# A nanobody against a KSB1 peptidylprolyl isomerase

The target was a peptidylprolyl isomerase from a candidate division KSB1 bacterium.

Target sequence: MKPEADHIEVQHILIGFYGSLPGQSLNRPQSEAEALAKQVFEQAQQGADFDALVRQYSNDAYPGRYKLANAGVATTEGEYDRRMMVTGFGDVAFQLEVGEIGMAAYDPEKSKYGWHIIKRLQ

Starting nanobody, numbered sequentially along the chain: QVQLAESGGGLVQPGGSLRLSCSASGGISSSYDMGWYRQAPGKQRELVASIRRRGGPYTNYADSVKGRFTISRDNVEKRVYLEMNNLKPEDTAVYYCNAARPPLDYWGQGTQVTVSS

In silico complex, binder last:
Amino acid sequence: MKPEADHIEVQHILIGFYGSLPGQSLNRPQSEAEALAKQVFEQAQQGADFDALVRQYSNDAYPGRYKLANAGVATTEGEYDRRMMVTGFGDVAFQLEVGEIGMAAYDPEKSKYGWHIIKRLQ
Amino acid sequence: QVQLAESGGGLVQPGGSLRLSCSASGGISSSYDMGWYRQAPGKQRELVASIRRRGGPYTNYADSVKGRFTISRDNVEKRVYLEMNNLKPEDTAVYYCNAARPPLDYWGQGTQVTVSS
């Protein structure tokens, strides 16, 4: 495993499915959300404008940017402690190099909202 | 920074009642879906009750607690409560408060509830 940074900033695309996002009425079934997430992840990996993909696809509010402090690192203003994020999100995010894009796949325990396509910005 | 603190756990006899309280620093109670989960030793954490953020009166309960437990939200005091009545030995667990707003998924430290004669 790579050494993890103490502080990062990421942007993400959230792709949810029917019943996965409180307060949203998504109609797509889980299998369609998975297919969409893989398609969008491929576009991002091929160099598509990530900010534009967030606007087009994300079920989180735009811009979907989060400053994170790693577990055990004191947060500064505007940061979230990694441990307050969905586990799968944090696990992917802290393994990315700056500019790299990864995906936290849906898991009912570790990534319960759906798929997060995550780009490390800083 | 949001932090959750549970209180109100303890030891109670079968048939008794307890009221759990969850407070949130930073005023998250109206912006997040709130829930109570419990975990007995050696078992997976399970949903007990949840209450949606603004936009609806929706509550949800595990079948095992329906009619005995009531979740409520006080947006003025920024607290969420779990009223537990007619407690049974199988309700013994650590109870956790949860606040959810994707991608955020906050958990409290837990409060022990023990139902025993």

All structures and binding changes described here were computed predictions, not measurements.

## CDR3 and the target's aromatic pocket

The variant with N to L at position 98, P to F at 103, L to V at 104 and D to K at 105, all in CDR3, was predicted to bind about as well as the starting design, which remained the running best. The binder's P103 had sat in a pocket formed by the target's H12, Y66, M85 and F89. In a different pose, F103 reached further, to L14, D60, Y113 and H116, but lost the backbone hydrogen bond to target V86. V104 left target Y80 and M85, K105 lost the salt bridge to target K112, and L98 made no steady contact. Gains and losses may have cancelled.

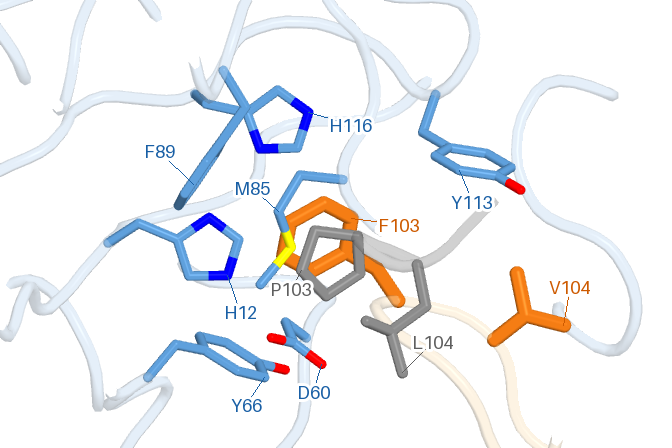
P to F at 103 and L to V at 104 near target H12, Y66, M85 and F89, with old side chains gray, new ones orange and target residues blue. Each close-up shows one of several predicted models, with close polar atoms joined by dashes; the text follows the consensus of the predictions, so the two can differ.

Carrying A to K at position 100, P to I at 102, D to G at 105 and Y to K at 106, the binder was predicted to be far weaker and was set aside. No reliable pose emerged. The original P102 had rested on target L14, L21 and Y113, and Y106 on M84. Removing D105's negative charge while adding lysines may have suited target K112 poorly, but no mutation was isolated.

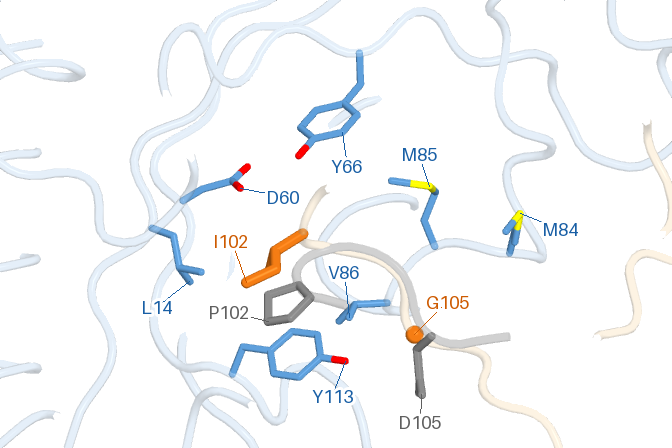
P to I at 102 and D to G at 105 with target L14, M84, V86 and Y113.

Applied to the running best, P to A at position 102 with D to T at 105 was predicted to disfavor binding and was dropped. The pose became uncertain. Alanine offers less hydrophobic surface than proline, and threonine cannot form a salt bridge with target K112, so either could have contributed.

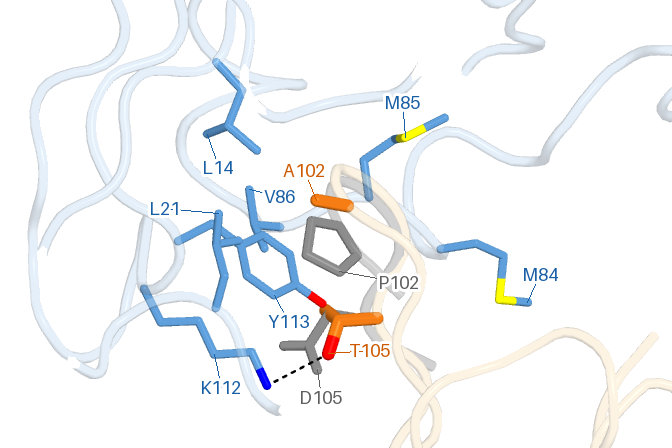
P to A at 102 and D to T at 105 with target L14, L21, K112 and Y113.

The variant with L to W at position 104 was predicted to bind far worse and was discarded. L104 had nestled against target Y80 and M85. Tryptophan gave no dependable pose, perhaps because its double ring was too bulky there.

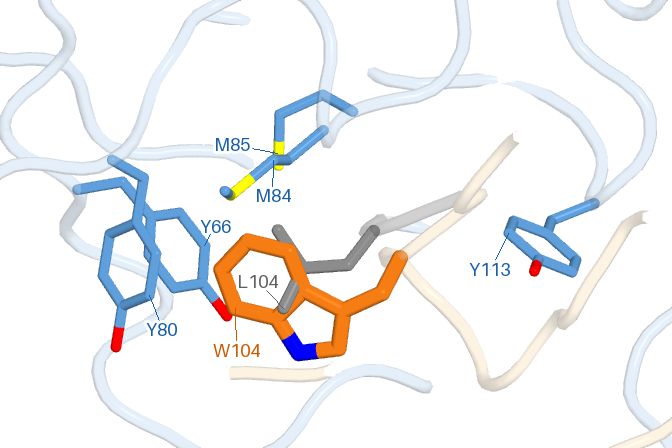
L to W at 104 with target Y66, Y80 and M85.

Carrying S to N at position 31 in CDR1 and P to G at 102, the binder was predicted to be stronger and became the running best. Neither residue at 31 contacted the target steadily. G102 only grazed the surface, and L104 lost its backbone hydrogen bond to target Y113. However, binder A100 now pressed against Y113, D33 met target G23, and framework Y37 hydrogen-bonded to target K112. Glycine's flexibility may have let the loop resettle, although N31 could share the credit.

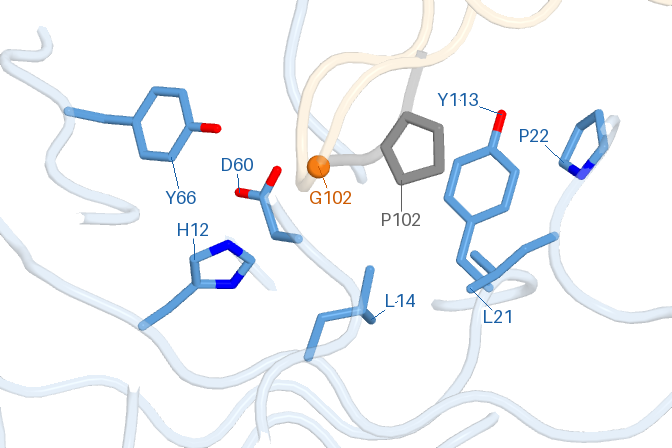
P to G at 102 with target L14, L21 and Y113.

Applied to this running best, R to G at positions 53 and 54 in CDR2, P to V at 103 and L to F at 104 were predicted to favor binding greatly, and all were kept. The arginines had made little or no contact, and the glycines only brushed the target loop around P22. V103 retained proline's pocket contacts and its backbone bond to V86, adding target H116 and a backbone hydrogen bond to D60. Unlike proline, valine has a backbone NH to donate. F104 added target Y66 to Y80 and M85, plausibly a good setting for an aromatic ring.

The pose also shifted. Binder D33 hydrogen-bonded to target Y113 and R52 to the G19 backbone, while Y37's bond to K112 disappeared.

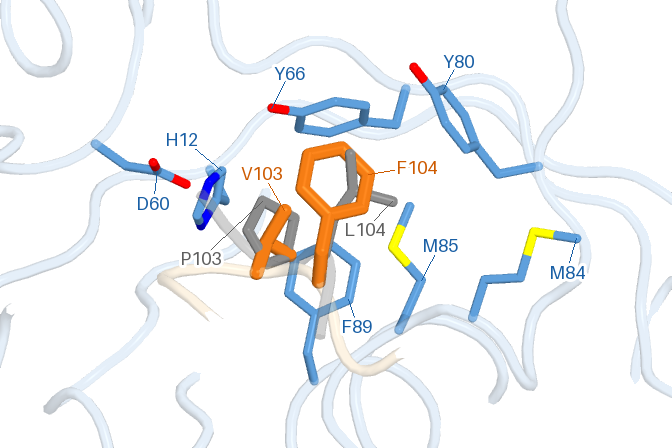
P to V at 103 and L to F at 104 with target H12, Y66, Y80, M85 and F89.

The variant with G to L at position 102 and Y to F at 106 was predicted to bind about equally and was not retained. L102 lay against target L14 and D60, which glycine had only skimmed, but binder R101 lost its hold on target L21 and P22, possibly offsetting that gain. F106 covered target M84 as tyrosine had, suggesting that the hydroxyl mattered little.

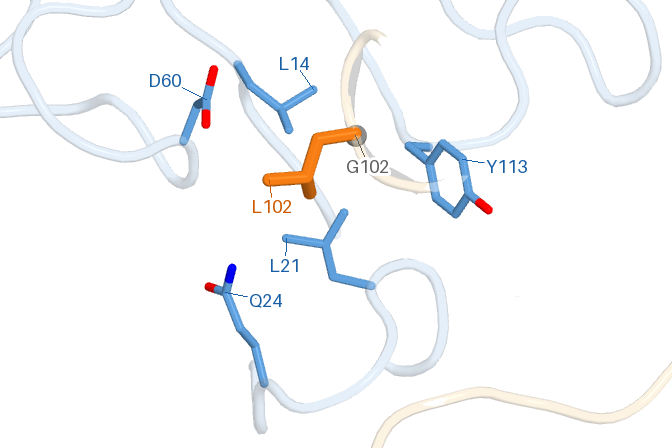
G to L at 102 with target L14, L21 and D60.

## Around the target's Y113 and P22

Carrying D to Q at position 33 in CDR1, the binder was predicted to be far weaker, so aspartate stayed. D33 had touched target P22 and hydrogen-bonded to Y113. With glutamine, no pose was convincing. Its longer, uncharged side chain may have been unable to reproduce that bond.

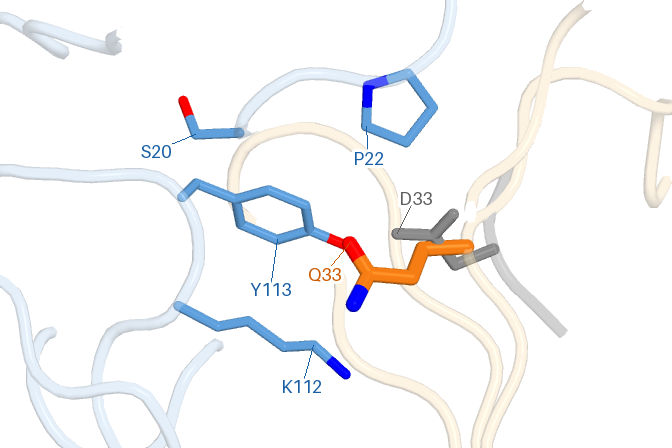
D to Q at 33 with target P22 and Y113.

Applied to the running best, A to V at position 100 in CDR3 was predicted to disfavor binding strongly and was rejected. V100 kept alanine's contact and backbone hydrogen bond with target Y113, and even reached K112. Yet binder D33 no longer packed against Y113, and R101 came away from target L21 and P22. The branched side chain seemed to make its own contact at its neighbors' expense.

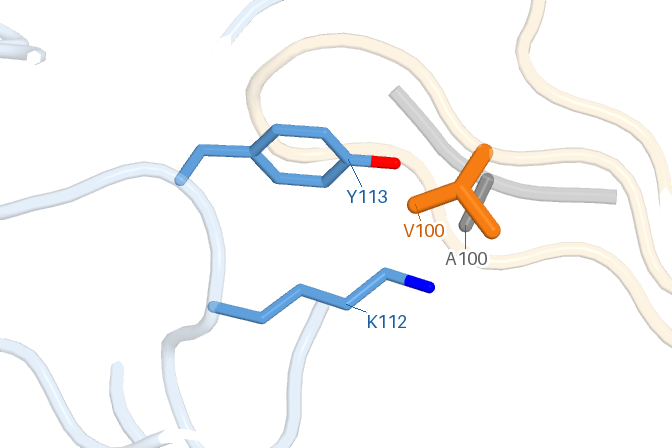
A to V at 100 with target K112 and Y113.

The variant with G to R at position 53 in CDR2 was predicted to bind far worse and was left behind. G53 had lain just beside target P22, and restoring arginine gave no reliable pose. Earlier designs had accommodated R53, so the shifted pose may have left it too little room.

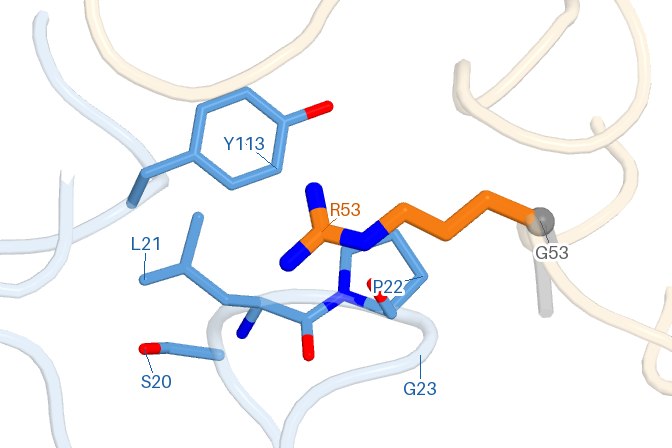
G to R at 53, with the variant laid onto the earlier design's pose, near target S20, P22 and G23.

Carrying R to V at position 101 in CDR3, the binder was predicted to be about as strong as the running best, which stood. R101 had lain along target L21 and P22, hydrogen-bonding to Q24 and the P22 backbone. V101 kept only the packing against P22, and binder V103 lost its bond to target D60. The contacts did not explain why these losses cost so little.

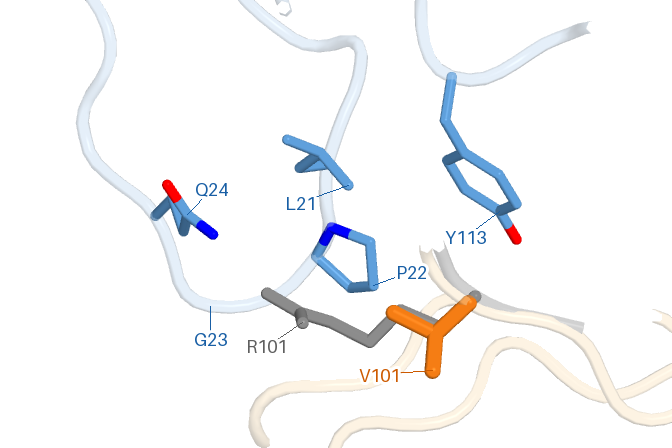
R to V at 101 with target L21, P22 and Q24.

## CDR3 between the target's P22 and M84

Applied to the running best, V to I at position 103 with F to I at 104 was predicted to disfavor binding sharply and was dropped. The pose could not be established. Isoleucine at 104 removed the ring that had met target Y66, Y80 and M85. Crowding at 103 was also possible, though phenylalanine had fitted there in another pose.

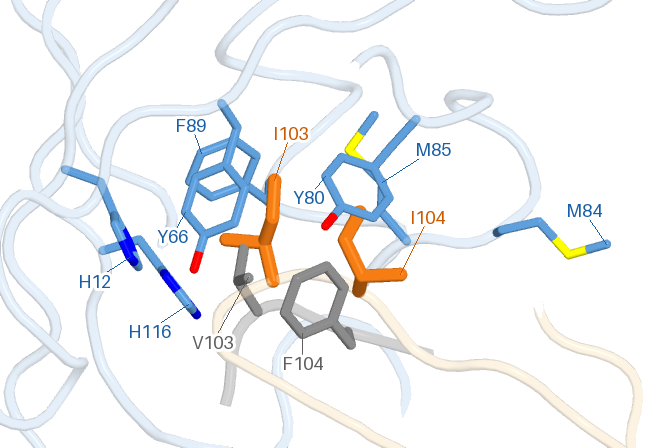
V to I at 103 and F to I at 104 with target H12, Y66, Y80 and F89.

The variant with R to S at position 52, G to S at 54, R to S at 101 and F to L at 104 was predicted to bind far worse and was discarded. It had no trustworthy pose. In CDR2, R52 had hydrogen-bonded to the backbone of target G19 and S20, probably beyond serine's reach. With R101 and F104 also replaced, several supports changed at once.

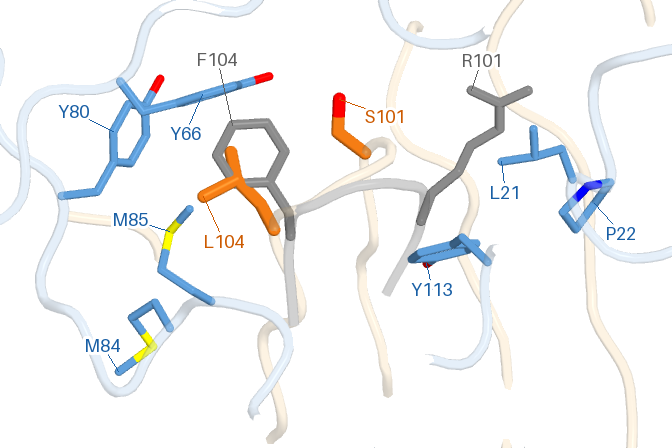
F to L at 104 and R to S at 101 with target L21, P22, Y66 and Y80.

Carrying Y to G at position 106, the binder was predicted to be about as strong as before, and tyrosine stayed. G106 scarcely reached target M84, and binder D33 lost its packing against target Y113. Framework V2 moved against M84, however, perhaps substituting for the missing ring.

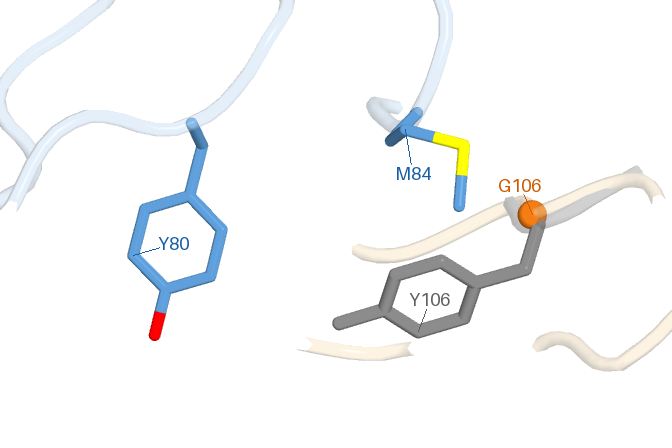
Y to G at 106 with target Y80 and M84.

Applied to the running best, R to Y at position 101 was predicted to favor binding and was adopted. Y101 preserved arginine's packing on target L21 and P22 and its hydrogen bonds to Q24 and the P22 backbone. Binder N31 replaced D33 against P22, while V103's bond to target D60 was lost. With such similar contacts the cause was unclear, though a rigid aromatic ring often sits well against proline.

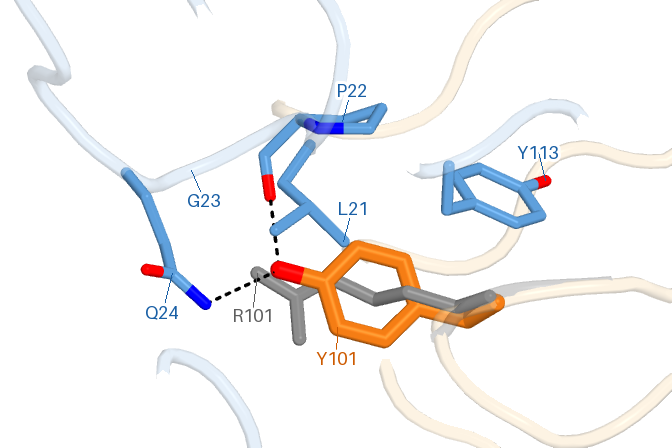
R to Y at 101 with target L21, P22 and Q24.

The variant with Y to S at position 101 and F to L at 104 was predicted to bind far worse and was not kept. Even with CDR2 unchanged, no dependable pose emerged. Serine offered little surface to target L21 and P22, and leucine had earlier fallen short of target Y66, so both ends of this stretch may have loosened.

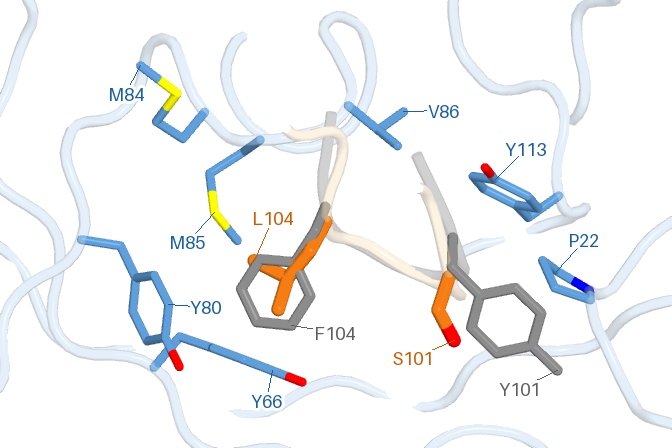
F to L at 104 and Y to S at 101 with target P22, Y66, Y80 and M85.

## The whole interface

The best design combined N31, G53, G54, Y101, G102, V103 and F104. It had a confidently modelled interface and was predicted to bind far better than the starting design.

Final sequence: QVQLAESGGGLVQPGGSLRLSCSASGGISSNYDMGWYRQAPGKQRELVASIRGGGGPYTNYADSVKGRFTISRDNVEKRVYLEMNNLKPEDTAVYYCNAAYGVFDYWGQGTQVTVSS

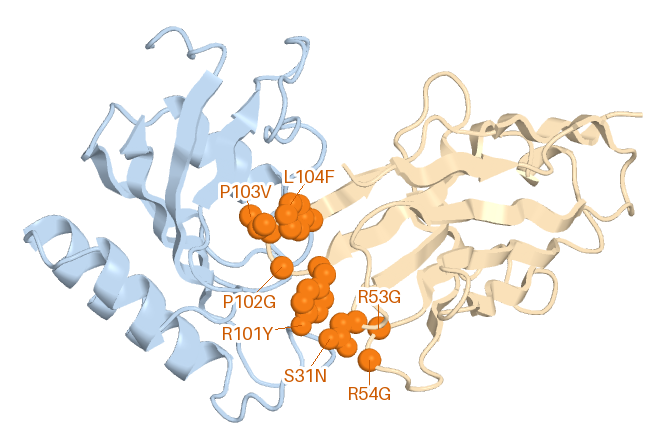
The final complex, with the target pale blue, the binder pale orange and side chains that differ from the start as orange spheres.

The predictions favored a CDR3 with hydrophobic residues at its center: valine at 103 in the target's H12, Y66, M85 and F89 pocket, and phenylalanine at 104 against Y66, Y80 and M85. These arrived together, so their separate shares remained unknown. Backbone hydrogen bonds from binder A100, V103 and D105 to target Y113, V86 and M84, respectively, held the loop in place.

Beside the target's G19 to Q24 loop, the predictions favored tyrosine at binder position 101 and glycine at 53. They also supported a short acidic side chain at 33 and a small one at 100, both facing target Y113. R52 and D105 looked worth keeping, although neither was mutated alone. Position 106 was tolerant, and 102 accepted leucine as well as glycine.

The mutations to avoid, by these predictions, were tryptophan at 104, valine at 100, glutamine at 33, arginine at 53 in the shifted pose, and shrinking 101 and 104 together.